Target, Protein C10 from Aphidomorpha (possibly a single domain of it): MTTSLQFDSNTMRVILAEILESLTTCENALNLEDAKSKAGNDMLKVMQYVYPIVVSTQMDVIKKYGLPEGREGIIKFTRSVVAFEKDDRVVADLHRQIRSFYLPPVNVSSAVTSHV

Starting nanobody binder, numbered sequentially along its chain: QVQLQESGGGLVAAGGSLRLSCAASGNIFSIVSMGWYRQAPGKERELVASITSSGTAKYADSVKGRFTISRDNAKNTVYLAMASLKPEDTAVYYCAAVARLYGSSGGSILYYKAYWGQGTQVTVSS

Folding the sequences together gives this model.
């Protein structure tokens, strides 16, 4: 098991596509529908019920690529995503789709502050 | 807007085999994953197997090595090949599909919706 890996843009696209695919399996889609129903329009409840499903899915995928398990891995991964999305529109679009599960749909500019 | 029709259920002796089919129609290009769930009397509906559009399959532990899910994209059909059937596999089997949709007004709201077939009975006699 390696301690750290550097990613290129193509690898980031693969990882993000795998995360999105995992979020949209039958199992996860049903769990997310239920969580969204419980949360309604309350952003605190979205962060309480919906966001953990998304983060857990992200953690499960990224550990296959040599990132640390848990919070450290997700922070490191998210920093890499933000760095790549500046110049890779596919990375940016995939990241936007993943965030749409727990963030409201907005027109965001390149000045969006990282949430990690 | 997605319709699912299961077929292939029936009565089979323990140790036997069946092949379930689920044909999708309607807005089939929105489908991102399909799967099979089952519900035995008095129990909750549970995952049997699922498959993504890329072909990645997942199975319940209780059916691994005995059941195989597959997808024929040309026919918009998913299959469940069931072998070495046991009485505990007796249930109504439901096809499910997950579609990626956009809100009608403005088209900016992305969401996912699950669709279900009507179910097909599988009965495994001892």
């Amino acid at each position: 098991m390696t301690t750290s890996l550097q990613f290129d843009s193509n690898t980031m696209r693969v990882i993000l596509a795998e995360i999105l695919e995992s979020l949209t399996t039958c199992e996860n889609a049903l769990n997310l529908e239920d969580a969204k129903s419980k949360a309604g329009n309350d952003m605190l409840k979205v962060m309480q019920y919906v966001y953990p499903i998304v983060v857990s899915t992200q953690m499960d995928v990224i550990k296959k690529y040599g990132l640390p398990e848990g919070r450290e891995g997700i922070i490191k991964f998210t920093r890499s995503v933000v760095a790549f999305e500046k110049d890779d529109r596919v990375v940016a679009d995939l990241h936007r789709q993943i965030r749409s599960f727990y963030l409201p749909p907005v027109n965001v500019s390149s000045a969006v502050t990282s949430h990690v | 807007q997605v319709q699912l029709q299961e077929s292939g259920g029936g009565l089979v002796a323990a140790g036997g085999s069946l092949r379930l089919s689920c044909a999708a129609s309607g807005n089939i290009f929105s489908i991102v994953s399909m799967g099979w769930y089952r519900q035995a009397p008095g129990k909750e509906r549970e995952l049997v197997a699922s498959i993504t559009s890329s072909g990645t399959a997942k199975y319940a532990d209780s059916v691994k090595g005995r059941f195989t899910i597959s997808r024929d994209n040309a026919k918009n059909t998913v299959y469940l090949a069931m072998a070495s059937l046991k009485p505990e596999d007796t249930a109504v089997y439901y096809c499910a599909a997950v579609a990626r949709l956009y809100g009608s007004s403005g088209g900016s709201i992305l969401y996912y919706k699950a669709y279900w077939g009507q179910g097909t009975q599988v009965t495994v006699s001892s």

All structures and changes in binding described here are computed predictions, and none has been tested by experiment.

## Round 1: Ser33Leu

What happens when Ser33, in the binder's CDR1 loop, becomes leucine?

Prediction: Computed binding goes down sharply. In the starting design, Ser33 hydrogen bonds to the backbone of target Thr24 and Cys26. Leucine has no hydroxyl for those bonds and probably needs more room, though this is an inference because the variant cannot be placed reliably on the target. The starting design remains the running best.

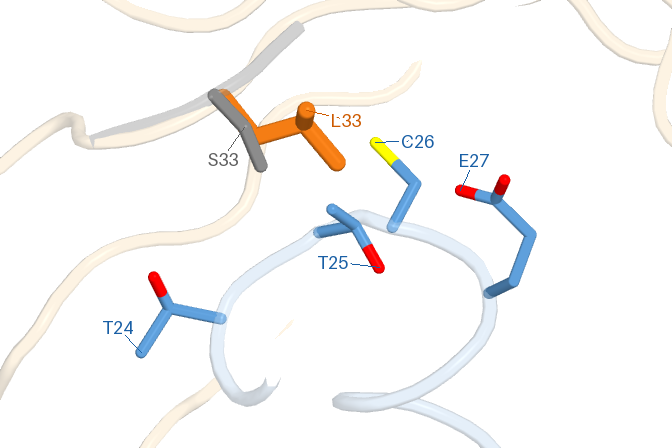
Ser33Leu laid onto the earlier pose near target Thr24 to Glu27, with the old side chain gray, the new one orange and target residues blue. Dashes in these pictures mark polar contacts in a single prediction; only those that persist from model to model count as bonds in the text.

## Round 2: Ser104Pro + Ser105Gly

How does the binder respond to proline and glycine in place of two CDR3 serines?

Prediction: Computed binding stays about the same. Neither position makes lasting contact with the target before or after the change. Proline restricts a loop and glycine loosens it, but together they show no net benefit and are not kept.

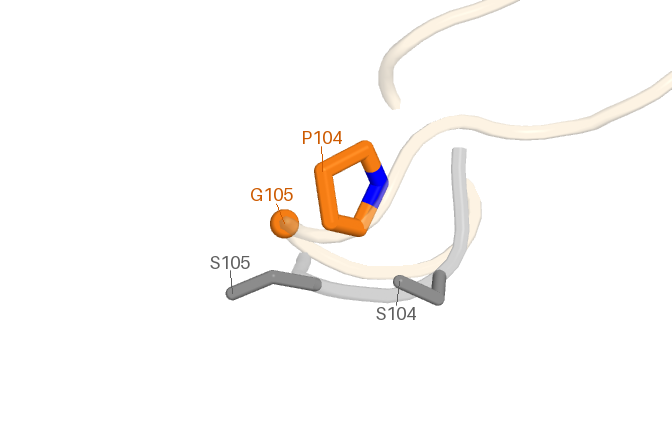
Ser104Pro + Ser105Gly, with no target residue near enough to draw.

## Round 3: Thr52Asn + Val98Thr

What follows from pairing asparagine at position 52 in CDR2 with threonine at position 98 in CDR3?

Prediction: Computed binding goes down by a wide margin. Binder Thr52 originally rests against target Glu21 and hydrogen bonds to it, while Val98 sits against target Cys26 and Ala29. Threonine resembles valine in shape but brings a hydroxyl to that nonpolar contact, and asparagine changes the reach toward Glu21. No dependable pose emerges, and either mutation could be responsible.

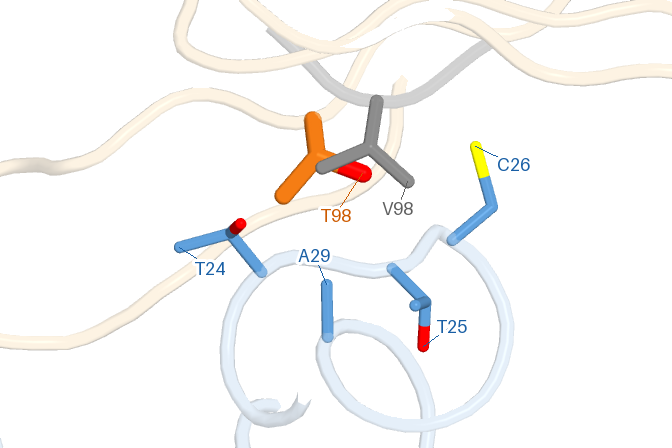
Val98Thr beside target Thr24, Thr25, Cys26 and Ala29.

## Round 4: Ser33Asn

What does another polar side chain, asparagine, do at binder position 33?

Prediction: Computed binding goes down steeply. Asparagine can donate hydrogen bonds, yet the variant finds no convincing binding position. Its longer amide may not fit where serine's hydroxyl meets the backbone of target Thr24 and Cys26, so polarity alone seems insufficient.

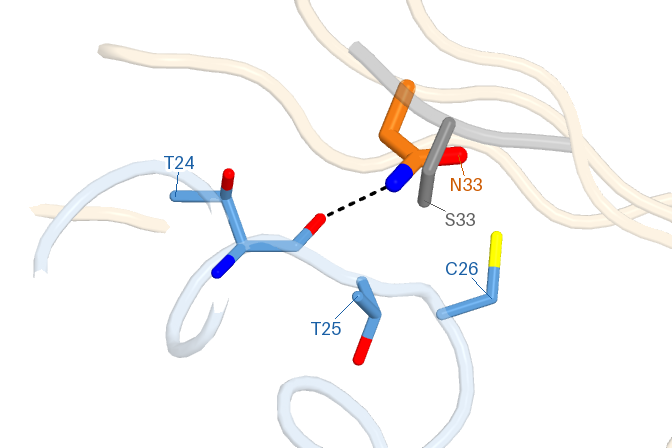
Ser33Asn beside target Thr24, Thr25 and Cys26.

## Round 5: Ser33His + Ala114Ile

How do histidine in CDR1 and isoleucine in CDR3 fare together?

Prediction: With this pair, computed binding goes far down. Histidine puts a ring where binder Ser33 bonds to the target backbone. Isoleucine adds branched bulk at Ala114, whose own backbone hydrogen bonds to target Glu33. The new contacts are uncertain, and this round cannot separate the two effects.

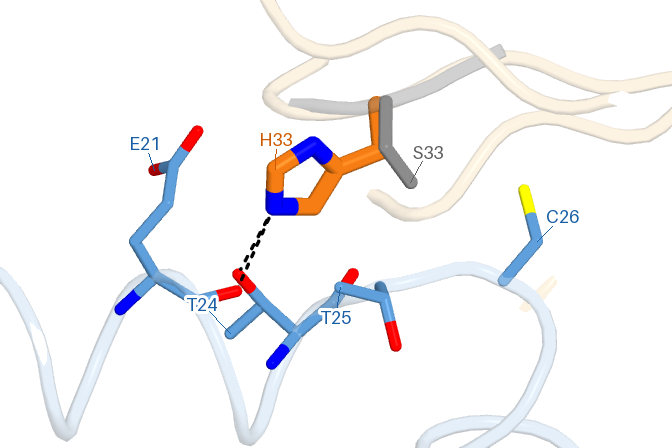
Ser33His with target Glu21, Thr24, Thr25 and Cys26.

## Round 6: Ser33Gly + Lys58Ser

What if the side chains at binder positions 33 and 58 both get smaller?

Prediction: Computed binding goes down heavily. Glycine removes the hydroxyl that reaches target Thr24 and Cys26, and serine at position 58 in CDR2 removes the charge behind a salt bridge to target Glu27. Either loss, or both, could explain why the variant has no well-defined pose.

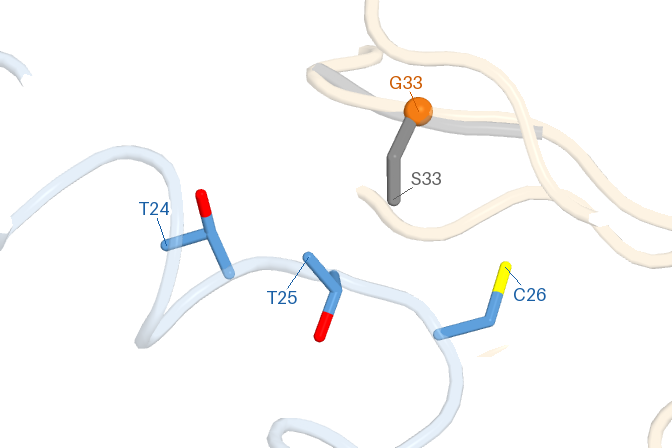
Ser33Gly laid onto the earlier pose near target Thr24, Thr25 and Cys26.

## Round 7: Ser33Thr + Gly35Val

What is the effect of two branched residues, threonine and valine, in CDR1?

Prediction: Computed binding goes down markedly. Threonine keeps a hydroxyl at binder position 33 but adds a methyl group, while valine adds a side chain where Gly35 only grazes target Cys26. Crowding around Cys26 is plausible, but the pose is unreliable and neither mutation is tested alone.

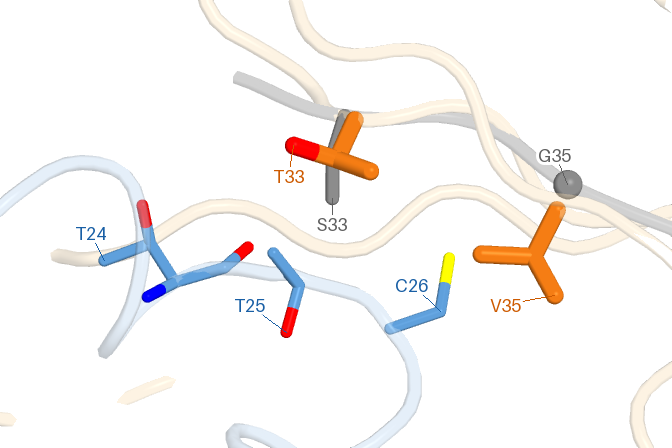
Ser33Thr + Gly35Val laid onto the earlier pose beside target Thr24, Thr25 and Cys26.

## Round 8: Ser33Glu

How does a negative charge behave at binder position 33?

Prediction: Computed binding goes down sharply. Unlike serine, charged glutamate cannot donate a side-chain hydrogen bond to the target backbone, and it would lie near the acidic target residues Glu21 and Glu27. No trustworthy pose shows what happens, but repulsion may add to a problem of size.

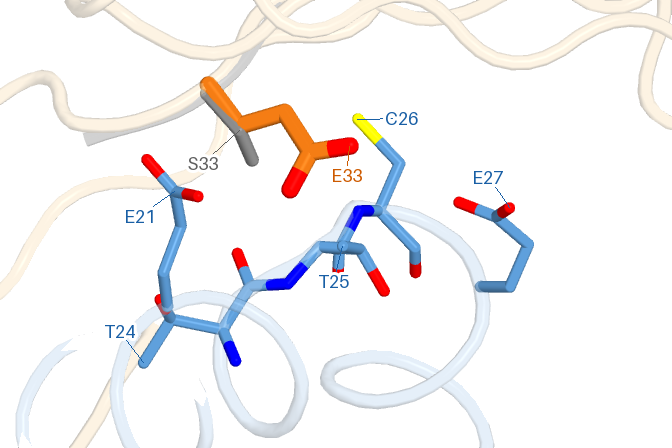
Ser33Glu laid onto the earlier pose among target Glu21 and Thr24 to Glu27.

## Round 9: Ser33Arg

What about a positive charge at the same position?

Prediction: With arginine, computed binding also goes far down. Its charge might suit the nearby target acids, but serine's short bonds to the backbone are given up and no clear binding arrangement replaces them. That both charges fare poorly suggests that fit matters more than charge here.

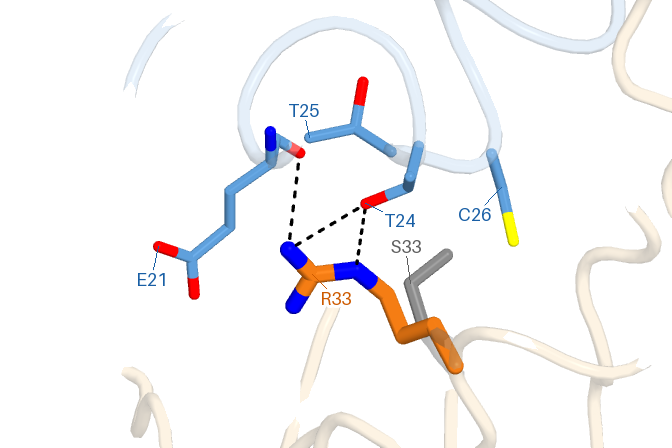
Ser33Arg near target Glu21, Thr24, Thr25 and Cys26.

## Round 10: Ser33His

What does histidine do at binder position 33 when Ala114 is left alone?

Prediction: Computed binding goes down by a large amount. The ring is probably too bulky for serine's place against target Thr24 and Cys26, although the modelled complex is too uncertain to confirm it. Histidine alone is thus enough for a drop like that in round 5, which leaves the effect of Ala114Ile unknown.

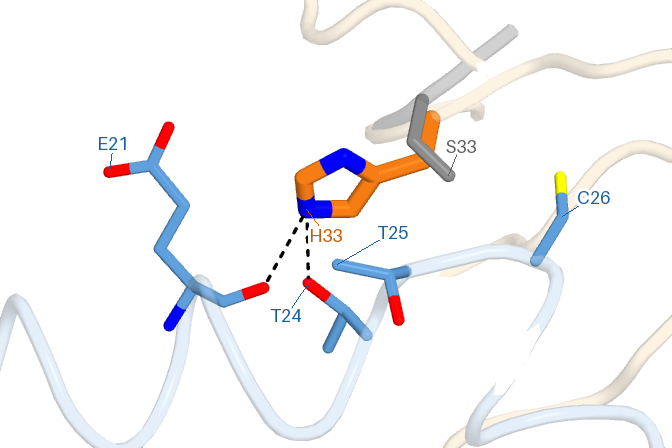
Ser33His next to target Glu21, Thr24, Thr25 and Cys26.

## Round 11: Val98Ala

What comes of trimming binder Val98 to alanine?

Prediction: Computed binding goes down steeply. Alanine is still nonpolar but lacks the two methyl branches that help valine reach target Cys26 and Ala29. The variant has no reliable pose, which suggests that filling this space helps seat the binder.

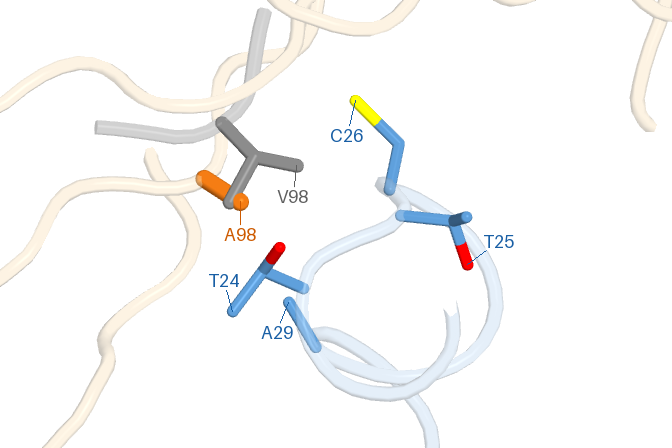
Val98Ala near target Thr24, Thr25, Cys26 and Ala29.

## Round 12: Ser54Phe

How does an aromatic ring fare in place of Ser54 in CDR2?

Prediction: Computed binding goes down, though less than in the earlier losses. Binder Ser54 hydrogen bonds to target Glu21, which phenylalanine's side chain cannot do. Where the ring ends up is unclear, but a large nonpolar group is probably a poor partner for that carboxylate.

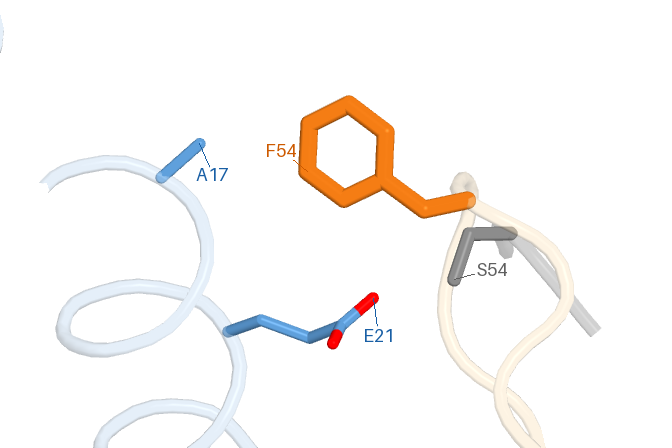
Ser54Phe with target Ala17 and Glu21.

## Round 13: Val98Glu

What happens when binder position 98 carries glutamate?

Prediction: Computed binding goes down heavily. Valine's nonpolar contact with target Cys26 and Ala29 gives way to no dependable pose, perhaps because burying a charge there is costly. Along with the alanine result, and less directly the threonine one, this suggests a need for both bulk and nonpolar character. The running best is still the starting design.

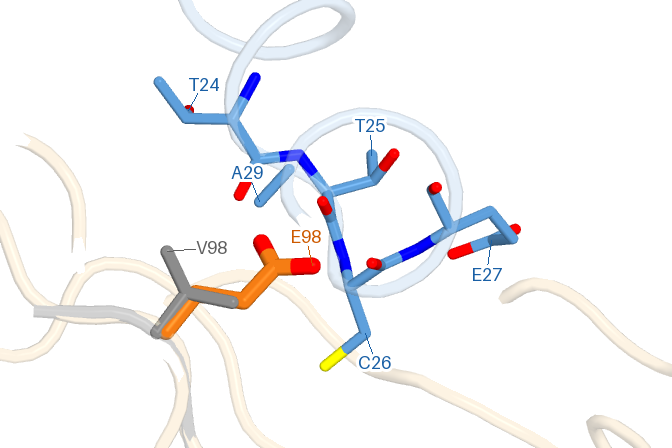
Val98Glu laid onto the earlier pose near target Thr24 to Glu27 and Ala29.

## Round 14: Ala114Ser

What does adding a hydroxyl at position 114 in CDR3 do?

Prediction: Computed binding goes up. Binder Ser114 keeps the backbone hydrogen bond to target Glu33 and adds one from its side chain, a likely source of the gain, since a hydroxyl pairs well with a carboxylate and takes little room. Contacts also shift around target Cys26: binder Tyr37 gains a bond to its backbone, Ser50 settles against it, and Ser33 loses its bond there. Ala114Ser is carried forward in the new running best.

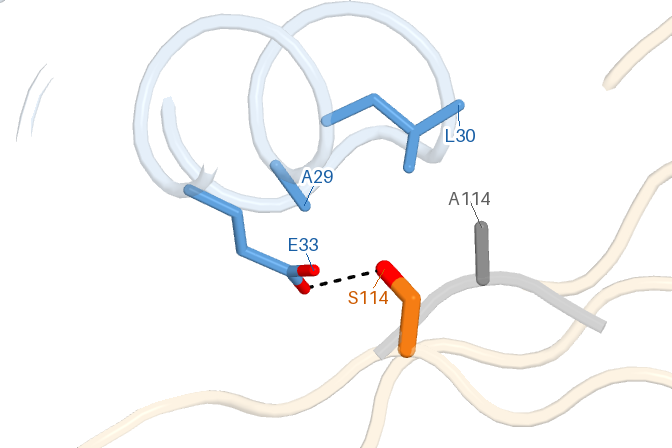
Ala114Ser beside target Ala29, Leu30 and Glu33.

## Round 15: Ser53Arg

How does the running best respond to arginine at position 53 in CDR2?

Prediction: Computed binding is essentially unchanged. Although its neighbours in the loop meet target Glu21, position 53 holds no steady contact as either serine or arginine. The mutation is not kept from this round.

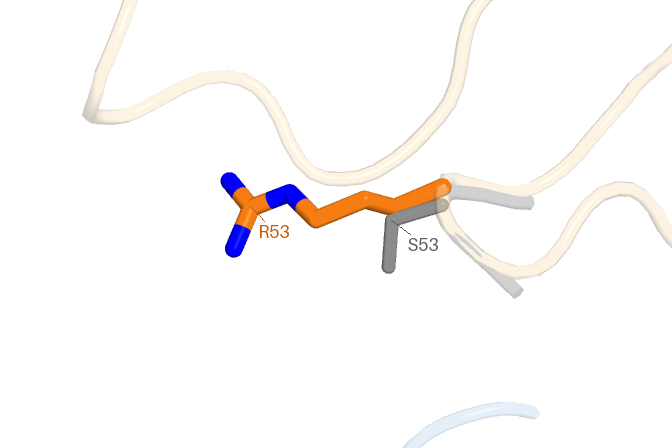
Ser53Arg, with no target residue close enough to show.

## Round 16: Ser53Arg + Leu110Gly

What if the same arginine comes with glycine at position 110 in CDR3?

Prediction: With both mutations, computed binding goes up. Arg53 still has no lasting partner. Binder Leu110 lies against target Gln97, whereas Gly110 only brushes target Ser100 and Phe101. Binder Tyr37 also loses its bond to the backbone of target Cys26, and Ile109 loses contact with target Pro105.

Since Ser53Arg alone makes no difference, Leu110Gly appears to be the deciding change, at least alongside Arg53. The contacts do not explain the gain, though glycine may let the loop take a more favorable shape. Both mutations join the running best.

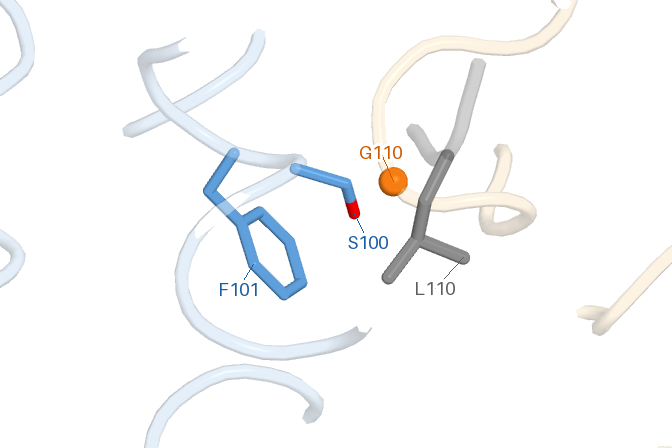
Leu110Gly near target Ser100 and Phe101, with the old binder laid onto the new pose.

## Round 17: Lys58Asn + Ser114Ala

What results from asparagine at binder position 58 together with a return to alanine at 114?

Prediction: Computed binding holds roughly level. Asn58 replaces the salt bridge to target Glu27 with a hydrogen bond. Ala114 gives up the side-chain bond to target Glu33, keeps the backbone bond and rests against target Leu30. The two effects may be small or may offset each other, and the pair is not carried forward.

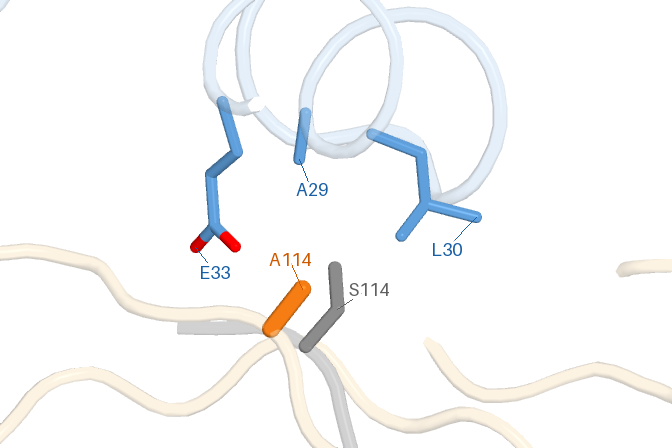
Ser114Ala with target Ala29, Leu30 and Glu33.

## What the predictions favor

The best design overall comes from round 16 and carries Ser53Arg + Leu110Gly + Ala114Ser. Its computed binding is far above that of the starting design, and its interface is modelled with moderate confidence.

Its sequence: QVQLQESGGGLVAAGGSLRLSCAASGNIFSIVSMGWYRQAPGKERELVASITRSGTAKYADSVKGRFTISRDNAKNTVYLAMASLKPEDTAVYYCAAVARLYGSSGGSIGYYKSYWGQGTQVTVSS

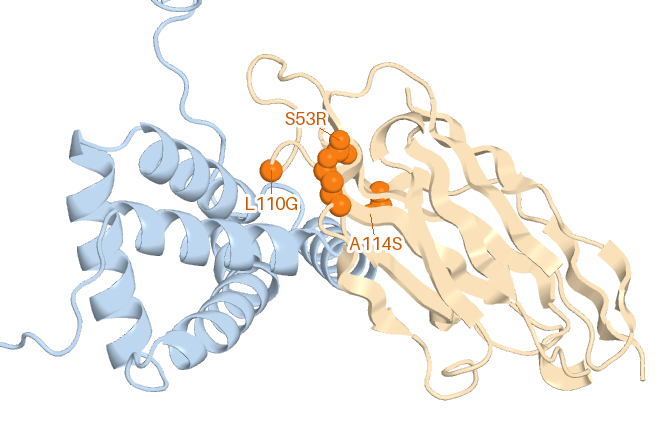
The whole final complex, with the target pale blue, the binder pale orange and the side chains that differ from the start as orange spheres.

The predictions favor a close fit against the target stretch from Thr24 to Leu30. Binder position 33 does best as serine, which in the final model bonds to the backbone of target Thr24 and lies against Thr25. Position 98 does best as valine, a compact nonpolar partner for target Cys26 and Ala29. Around them, binder Tyr37, Leu47, Ser50 and Trp116 cover target Cys26, Glu27 and Leu30. In CDR3, Arg100 and Tyr112 bond to target Gln97, Tyr112 also meets target Leu20, Thr24 and Phe101, and Ile109 touches target Lys36. These surrounding binder residues are never mutated, so their importance is inferred from the model alone.

The target's glutamates appear to favor hydrogen bond donors on the binder: Ser54 for Glu21, Ser114 for Glu33 and Lys58 for Glu27, where asparagine may also serve. Glycine is favored at binder position 110 alongside Arg53, while positions 53, 104 and 105 tolerate the changes tried. The predictions argue against larger side chains at binder position 33, whatever their charge, against shrinking or charging Val98, and against a nonpolar ring in place of Ser54.